# Refining a minibinder against a TauD/TfdA-like protein

The target is a TauD/TfdA-like domain-containing protein from Hyphomicrobiales.

Target sequence: MTGPERSPSAVATVRDEVEERGYVLLKTYRPNTSGEEIASALGKVLTLGEGSPVHQLRPTPKDQTTPNTYSGIYGLDVFPFHTDMAHWRHPPRYIMLRCLVGFEEVPTLLADGAEIVREADDNVLARALVQPRRPVKGRLPLLRIFQPSEGFGLIRWDDKFFRPASRAGEHGVERFRAALGTVSKHSIALVERGDTVVIDNWRMLHARSPVPPACEGRILERAYLEQLH

Starting binder: GYYTPEEVIKFLEDMKKKLRILKKKIDEKDPKDAIDDTKKLVNKYKEKIVELEGLFEDLMALLNVMALDVALGDFDDAKEIYRMIKKQLGV

Modelled complex:
Amino acid sequence: MTGPERSPSAVATVRDEVEERGYVLLKTYRPNTSGEEIASALGKVLTLGEGSPVHQLRPTPKDQTTPNTYSGIYGLDVFPFHTDMAHWRHPPRYIMLRCLVGFEEVPTLLADGAEIVREADDNVLARALVQPRRPVKGRLPLLRIFQPSEGFGLIRWDDKFFRPASRAGEHGVERFRAALGTVSKHSIALVERGDTVVIDNWRMLHARSPVPPACEGRILERAYLEQLH
Amino acid sequence: GYYTPEEVIKFLEDMKKKLRILKKKIDEKDPKDAIDDTKKLVNKYKEKIVELEGLFEDLMALLNVMALDVALGDFDDAKEIYRMIKKQLGV
């Protein structure tokens, strides 16, 4: 494909699409360019530790993983809707997922947190306090499912890693879960090398479909961005 | 842990005093000799500041919820939030 569908002519167009829709899919976007160069071209790359800010994601069966990790919990099964680092005080703003080896049988699913907030009532979710189930750096921070601010704000969700911290939190978790079950889902397939999606992690929930044995060769790259250029 | 307002004020006053003492040591000592003392003190205060930032952010979440509770007339929830604030402050 000589001209990728929905490939922006400029980085500012990517930012506008993500701001409007919560994500953008760039089909076969510069497929021979390294993930680090692509991430830097899209925005300000967030480094969360030592080593490369770009991480390869490979399907791994549960019995070959470290317990108490996402791979150890979900393995090749469905990875339910969540936001990344939902149990952190300050989750990363943007996620880049980029295909190295893809399979149409393993789509990425997206749900719009703005639709969830409207369905579940913004005041209900903004009063819903949650905490991580396990200490983060020795602490159990108090977090709101929805933190409104100018524009939209921040939504966080992770059924596995946080729990309600108040009666309003119990109600908000129930309302969020119900709304998530009714809102529309978007399916995107990262199939060809260079297929790249940028996701607003403060707005969009994402999920991964189950990985059939034939698709265990799936390789994605993930990077986090503070800002889009 | 929990901090009362008095404990936070005392911590800030203690930090000011120790930073003044460190400044005098740096002015009076060979800079090479003071480097390790400076690094240890800076790290100790950075760790404590991070702890206080966490406490502050928890309190801000509770205050934002309480303000919304009051604006919506949900005084039962506001009372629960008030008890949580007292617990965070150790009062």
């Amino acid at each position: 494909m000589t001209g990728p569908e929905r490939s922006p002519s400029a980085v500012a167009t990517v930012r506008d699409e993500v701001e409007e829709r919560g994500y953008v899919l760039l089909k076969t976007y510069r497929p021979n360019t390294s993930g680090e160069e692509i991430a830097s071209a899209l925005g300000k790359v967030l480094t969360l530790g030592e080593g490369s800010p770009v991480h390869q994601l490979r399907p791994t069966p549960k019995d070959q993983t470290t317990p108490n990790t996402y791979s150890g919990i979900y393995g090749l099964d469905v990875f339910p809707f969540h936001t990344d680092m939902a149990h952190w005080r300050h989750p990363p703003r943007y996620i880049m997922l980029r295909c190295l080896v893809g399979f149409e049988e393993v789509p990425t699913l997206l749900a719009d947190g703005a639709e969830i907030v409207r369905e579940a009532d913004d005041n209900v979710l903004a009063r819903a306090l949650v905490q991580p189930r396990r200490p983060v750096k020795g602490r159990l921070p108090l977090l709101r499912i929805f933190q409104p601010s100018e524009g939209f704000g921040l939504i966080r969700w992770d059924d596995k890693f946080f729990r309600p911290a108040s009666r309003a939190g119990e109600h908000g978790v129930e309302r969020f879960r119900a709304a998530l079950g009714t809102v529309s889902k978007h399916s995107i397939a990262l199939v060809e090398r260079g297929d790249t999606v940028v996701i607003d992690n403060w707005r969009m929930l994402h999920a991964r479909s189950p990985v059939p044995p034939a698709c265990e060769g799936r390789i994605l790259e993930r990077a986090y961005l503070e800002q889009l250029h | 842990g929990y901090y009362t307002p008095e404990e936070v004020i005392k911590f800030l006053e203690d930090m000011k005093k120790k930073l003044r003492i460190l400044k005098k040591k740096i002015d009076e000592k060979d800079p090479k000799d003071a480097i390790d003392d400076t690094k240890k003190l800076v790290n100790k205060y950075k760790e404590k500041i991070v702890e206080l930032e966490g406490l502050f952010e928890d309190l801000m979440a509770l205050l934002n919820v309480m303000a919304l509770d009051v604006a919506l007339g949900d005084f039962d929830d506001a009372k629960e939030i008030y008890r949580m604030i007292k617990k965070q402050l150790g009062v």

All structures and binding changes here are computed by a model that judges predicted interfaces; none is measured.

## Helix 3 and the target's arginines

Step 1 changes the binder's asparagine 43 to aspartate, aspartate 69 to serine and alanine 71 to glutamate. Of the old residues, only Asp69 has a steady contact, a salt bridge to target Arg127. If you make these substitutions, predicted binding stays about where it was, so they are not kept. Ser69 only grazes Arg127, but binder Asp77 picks up a salt bridge to it, which may cover the loss.

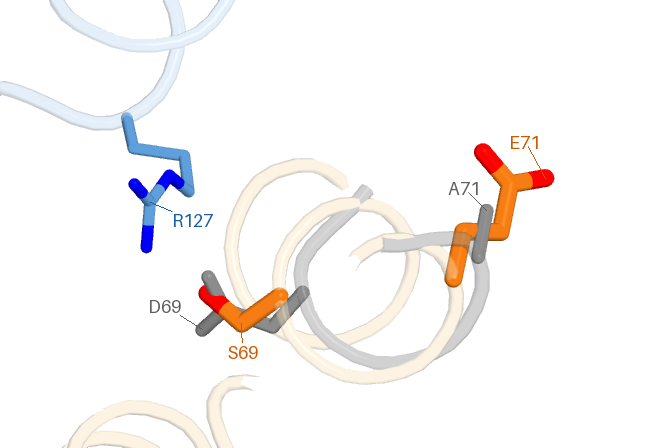
Aspartate 69 to serine and alanine 71 to glutamate with target Arg127, showing old side chains in gray, new ones in orange and target residues in blue. These views use one predicted model apiece and draw its polar contacts as dashes; some don't hold up in repeat predictions, and the text doesn't count them.

Step 2 changes glutamate 51 to arginine and glutamate 57 to lysine. Glu51 brushes target Arg139, while Glu57 forms a salt bridge with target Arg89 and a hydrogen bond with target His90. The predicted outcome is no real change in affinity, and the working design stands. Lys57 loses both polar links but still rests on Arg89, and Arg51 settles against Arg139, so packing perhaps offsets the less suitable charges.

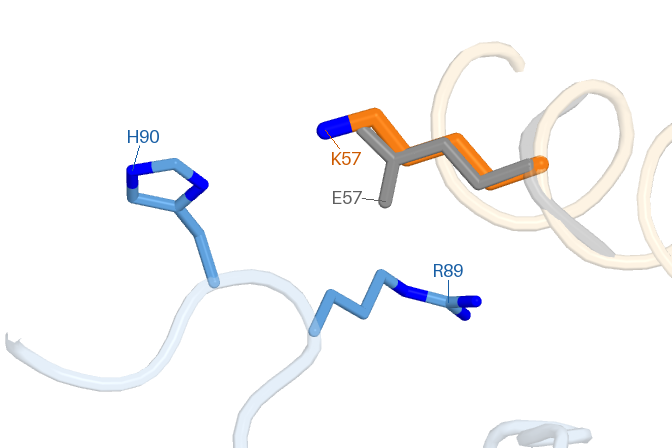
Glutamate 57 to lysine, with target Arg89 and His90.

Step 3 changes glutamate 57 to aspartate, leucine 62 to isoleucine and glutamate 80 to arginine. Glu57 holds target Arg89 and His90, Leu62 lies against target Leu142, and Glu80 touches target Ser166 and hydrogen-bonds to the backbone of target Arg167. In the model, this variant looks like a far worse binder than the working design and is dropped. It has no reliable docking pose, so there are no new contacts to read. Arginine's side chain cannot accept a hydrogen bond as glutamate's can, but any of the three substitutions could be responsible.

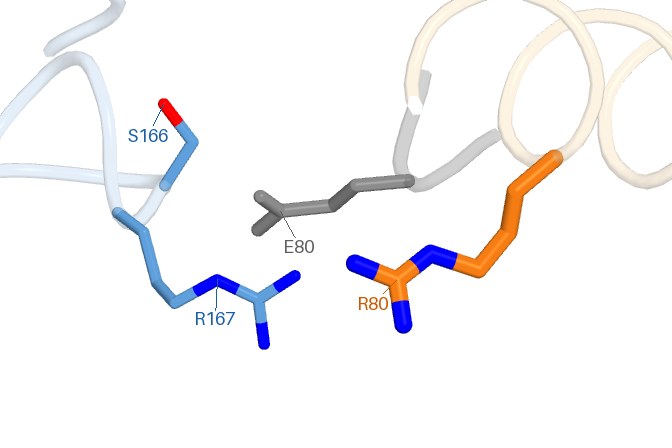
Glutamate 80 to arginine, overlaid on the earlier design's pose, with target Ser166 and Arg167.

Step 4 changes glutamate 53 to aspartate and alanine 61 to leucine. Glu53 has no lasting contact, and Ala61 sits against target Arg144. The variant is predicted to engage the target less strongly than the working design, so it is set aside. Leu61 reaches target Leu129, Leu142, Leu143 and Arg144, yet binder Val65 loses Leu129 and binder Glu57 loses its hydrogen bond to target His90. The larger side chain probably gains its contacts by displacing others.

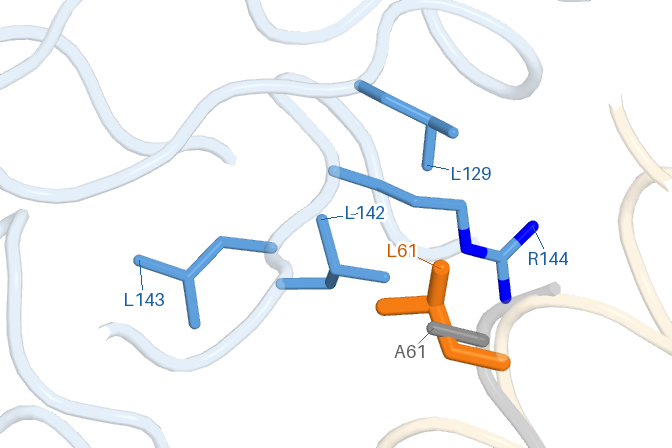
Alanine 61 to leucine, with target Leu129, Leu142, Leu143 and Arg144.

## The target's Arg139 loop and binder helix 4

Step 5 changes glutamate 7 to tyrosine, glutamate 51 to glutamine and glutamine 88 to glutamate. Glu7 has no steady partner, Glu51 brushes target Arg139, and Gln88 just reaches target Leu142. Per the model, the combination probably boosts affinity, and it becomes the working design.

Gln51 lies against Arg139 and hydrogen-bonds to the backbone of target Lys137, while binder Glu88 forms a salt bridge with Arg139. Binder Val50 and Asp58 gain packing against target Lys137 and Pro141 respectively, although Glu57 loses its salt bridge to target Arg89. Since Tyr7 makes no steady contact, a better grip on this basic loop is the likely reason, though no single substitution can take the credit.

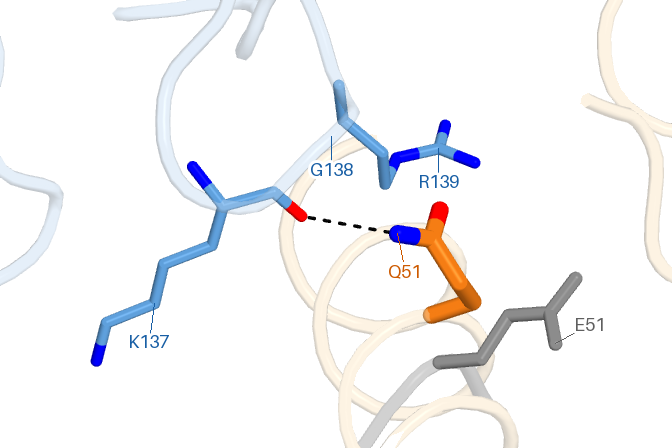
Glutamate 51 to glutamine, with target Lys137, Gly138 and Arg139.

Step 6 changes leucine 55 to lysine and asparagine 64 to glutamate. Leu55 skims target Arg139, and Asn64 rests on target Arg144. Make both substitutions and modelled binding stays put, so neither is retained. Lys55 remains marginal, Glu64 hardly reaches Arg144, and binder Asp58 and Ala61 lose some packing. Placing an acid near an arginine does not guarantee a salt bridge.

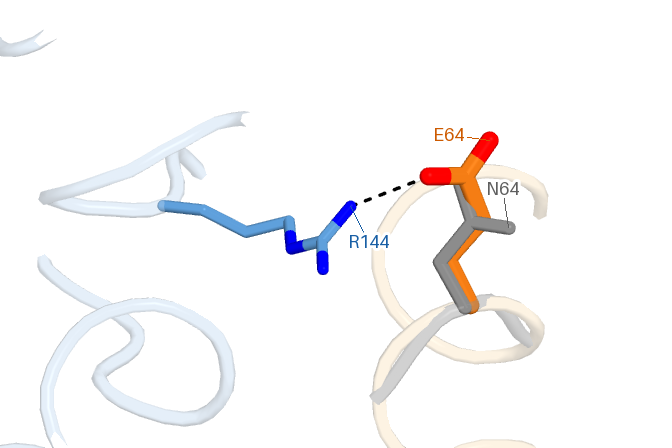
Asparagine 64 to glutamate, with target Arg144.

Step 7 changes glycine 1 to phenylalanine and aspartate 77 to proline. Gly1 has no stable contact, and Asp77 lightly touches target Arg127 and Ala168. The prediction is a loss of affinity, and the pair is discarded. Phe1 finds no partner and Pro77 only grazes Arg127, against which binder Asp74 now packs. Proline may disturb the start of helix 4, and it removes an acid near Arg127, but the contacts do not settle the cause.

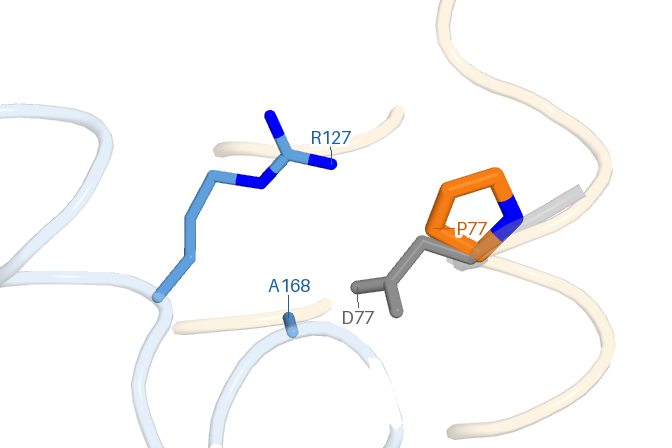
Aspartate 77 to proline, with target Arg127 and Ala168.

## Around target Arg89 and His90

Step 8 changes lysine 39 to valine, glycine 54 to aspartate and alanine 71 to glutamate. Only Gly54 has a steady contact, a backbone hydrogen bond to target Arg89. By prediction, the variant looks neither better nor worse than the working design, which stays. Asp54 keeps that bond and adds salt bridges to target Arg89 and Arg139. However, binder Glu88 loses its own bridge to Arg139, and Val50 and Asp58 lose the packing from step 5, so gains and losses may cancel.

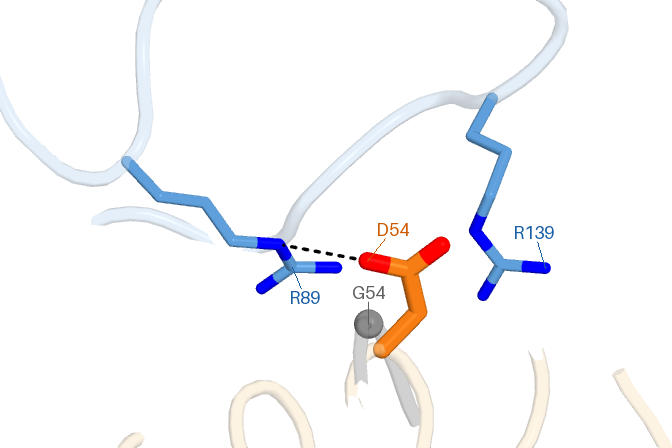
Glycine 54 to aspartate, with target Arg89 and Arg139.

Step 9 repeats glycine 54 to aspartate, now with leucine 52 to aspartate and aspartate 76 to glutamate. Gly54 has its backbone bond to target Arg89, and the other two lack steady contacts. This variant is computed to engage the target more strongly than the working design, and replaces it.

Asp54 keeps the backbone bond, lies against target Arg89 and Arg139, and forms a salt bridge with Arg89. Binder Glu88 gains packing on target Leu142, while Val50 and Ala61 lose contacts. Asp52 and Glu76 hold nothing directly. The contrast with step 8 suggests that the accompanying substitutions matter, perhaps through loop shape or extra negative charge near the arginines.

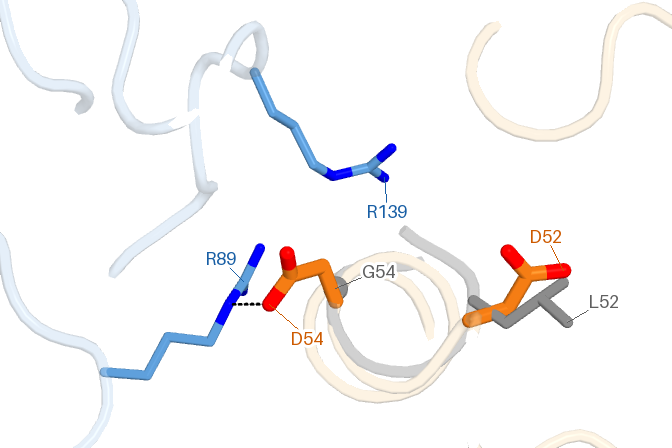
Glycine 54 to aspartate and leucine 52 to aspartate, with target Arg89 and Arg139.

Step 10 changes proline 31 to valine and lysine 39 to valine, both in helix 2 and neither in steady contact with the target. According to the model, affinity probably rises, and both join the working design. The valines also stay off the target, but binder Tyr2, Tyr3 and Glu57 now pack against target His90, while Leu68 loses target Asn123. A subtle shift in the helical bundle could be responsible, though the contacts offer no direct explanation.

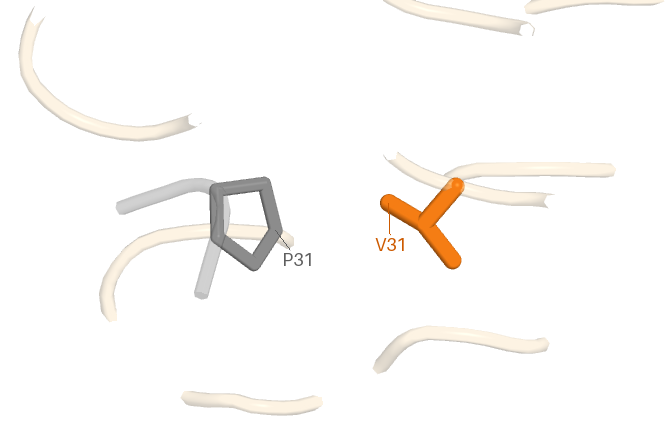
Proline 31 to valine, with the old binder overlaid on the new pose and no target residue close enough to draw.

## The contacts at target Arg127, Leu142 and His90

Step 11 changes leucine 55 to proline and leucine 72 to valine. Leu55 skims target Arg139, and Leu72 leans on target Asn123 and Arg127. If you make this pair, expected binding holds about level, and it is not adopted. Both new residues keep the old partners, suggesting some freedom at these positions. Elsewhere, binder Asp77 gains a hydrogen bond to the backbone of target Ala168, while Asp54 and Glu88 lose some packing.

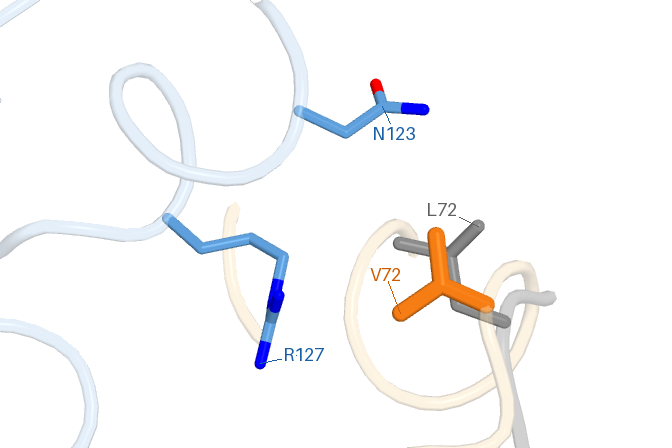
Leucine 72 to valine, with target Asn123 and Arg127.

Step 12 changes tyrosine 2 to phenylalanine, aspartate 69 to arginine and methionine 84 to isoleucine. Tyr2 rests on target His90, Asp69 pairs with target Arg127, and Met84 lies against target Leu142. The predicted outcome is a large loss of affinity, so the working design stays. The model cannot place this variant with confidence. Repulsion between Arg69 and Arg127 is plausible, and branched isoleucine may fit poorly where flexible methionine sits, but the effects cannot be separated.

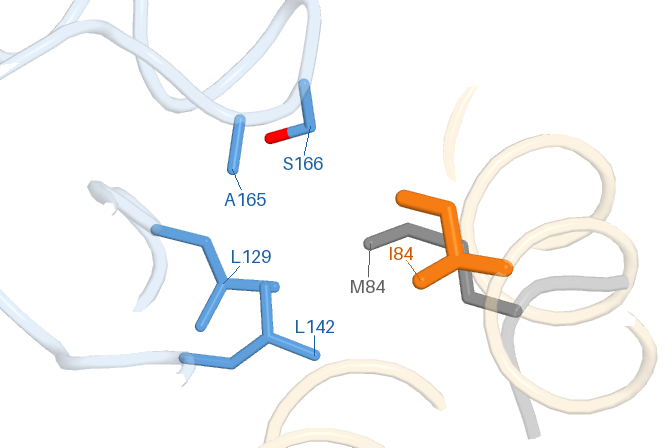
Methionine 84 to isoleucine, with target Leu129, Leu142, Ala165 and Ser166.

Step 13 changes tyrosine 2 to asparagine and aspartate 58 to histidine. Tyr2 touches target His90, while Asp58 bridges target Arg89 and Arg139 and hydrogen-bonds to the backbone of target Leu142. The modelled variant looks like a worse binder than the working design and is dropped. His58 still touches Leu142, but loses both salt bridges and bonds to the backbone of target Leu140 instead. Neither Asn2 nor Tyr3 holds His90, and binder Asp54 loses its backbone bond to Arg89. Removing an acid from between two arginines is a likely contributor.

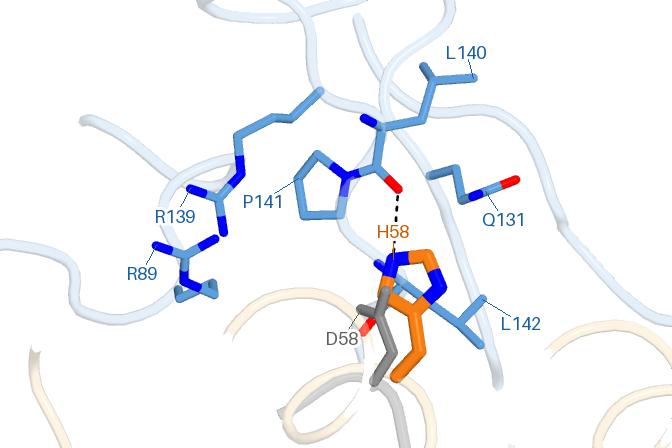
Aspartate 58 to histidine, with target residues including Arg89, Arg139, Leu140 and Leu142.

Step 14 changes tyrosine 2 to serine, lysine 40 to glutamate and lysine 48 to glutamate. Only Tyr2 has a steady partner, target His90. The variant is predicted to engage the target about as strongly as the working design, and is not kept. Ser2 and binder Glu57 no longer pack against His90. That packing seems dispensable here, which points toward His58 as the main problem in step 13.

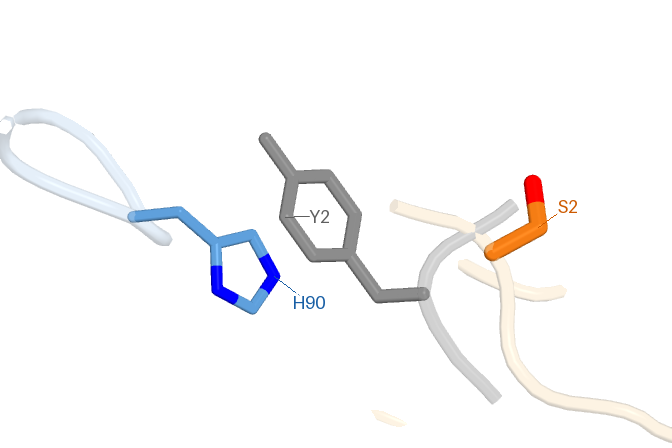
Tyrosine 2 to serine, with target His90.

Step 15 changes leucine 55 to isoleucine, aspartate 69 to phenylalanine and isoleucine 81 to lysine. Asp69 has its salt bridge to target Arg127, while Leu55 and Ile81 just reach target Arg139 and Leu129 respectively. Per the model, this set probably lowers affinity sharply, and it is discarded. Phe69 lies against target Arg127 and Ala168, Lys81 presses on Leu129, and binder Glu80 and Glu88 lose packing. Losing the Asp69 bridge is tolerated in step 1, so the likelier trouble is the bulky ring, a charge set against hydrophobic Leu129, or both.

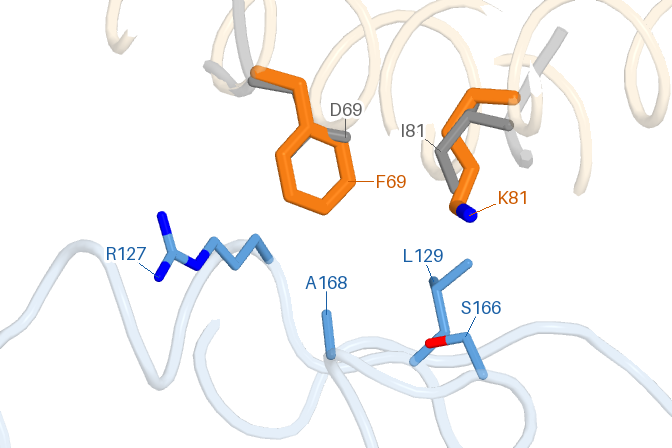
Aspartate 69 to phenylalanine and isoleucine 81 to lysine, with target Arg127, Leu129, Ser166 and Ala168.

## The whole interface

The best design is the working design from step 10, predicted to bind far better than the start. It carries Tyr7, Gln51 and Glu88 from step 5, Asp52, Asp54 and Glu76 from step 9, and Val31 and Val39 from step 10.

Final binder: GYYTPEYVIKFLEDMKKKLRILKKKIDEKDVKDAIDDTVKLVNKYKEKIVQDEDLFEDLMALLNVMALDVALGDFEDAKEIYRMIKKELGV

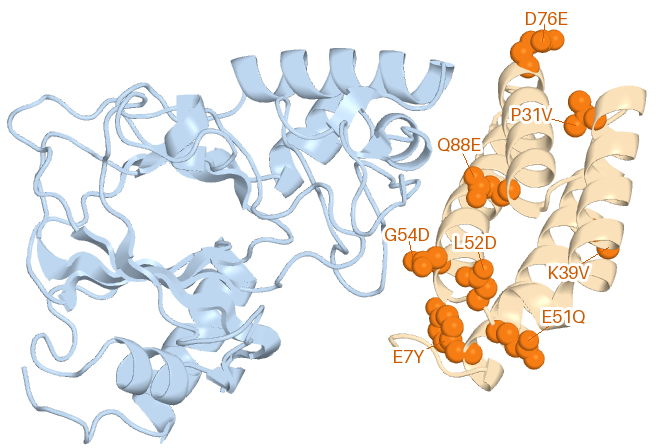
The final complex, with the target in pale blue, the binder in pale orange and side chains that differ from the start as orange spheres.

The predictions favor an acidic binder face against this arginine-rich site. Asp54 and Asp58 pair with target Arg89 and Arg139, and Asp69 and Asp74 pair with target Arg127. Hydrophobic side chains fill in alongside: Leu62 and Met84 on target Leu142, Val65 on target Leu129, and Leu68 on target Ala126. Position 61 appears to suit a small residue, while positions 2, 55 and 72 allow some variety.

The predictions disfavor histidine at 58, leucine at 61, arginine or phenylalanine at 69, proline at 77, and positive charge at 80 or 81. Each appears only alongside other substitutions, so treat these as likely hazards, and favor keeping the acids at the target's arginines with compact hydrophobic packing between them.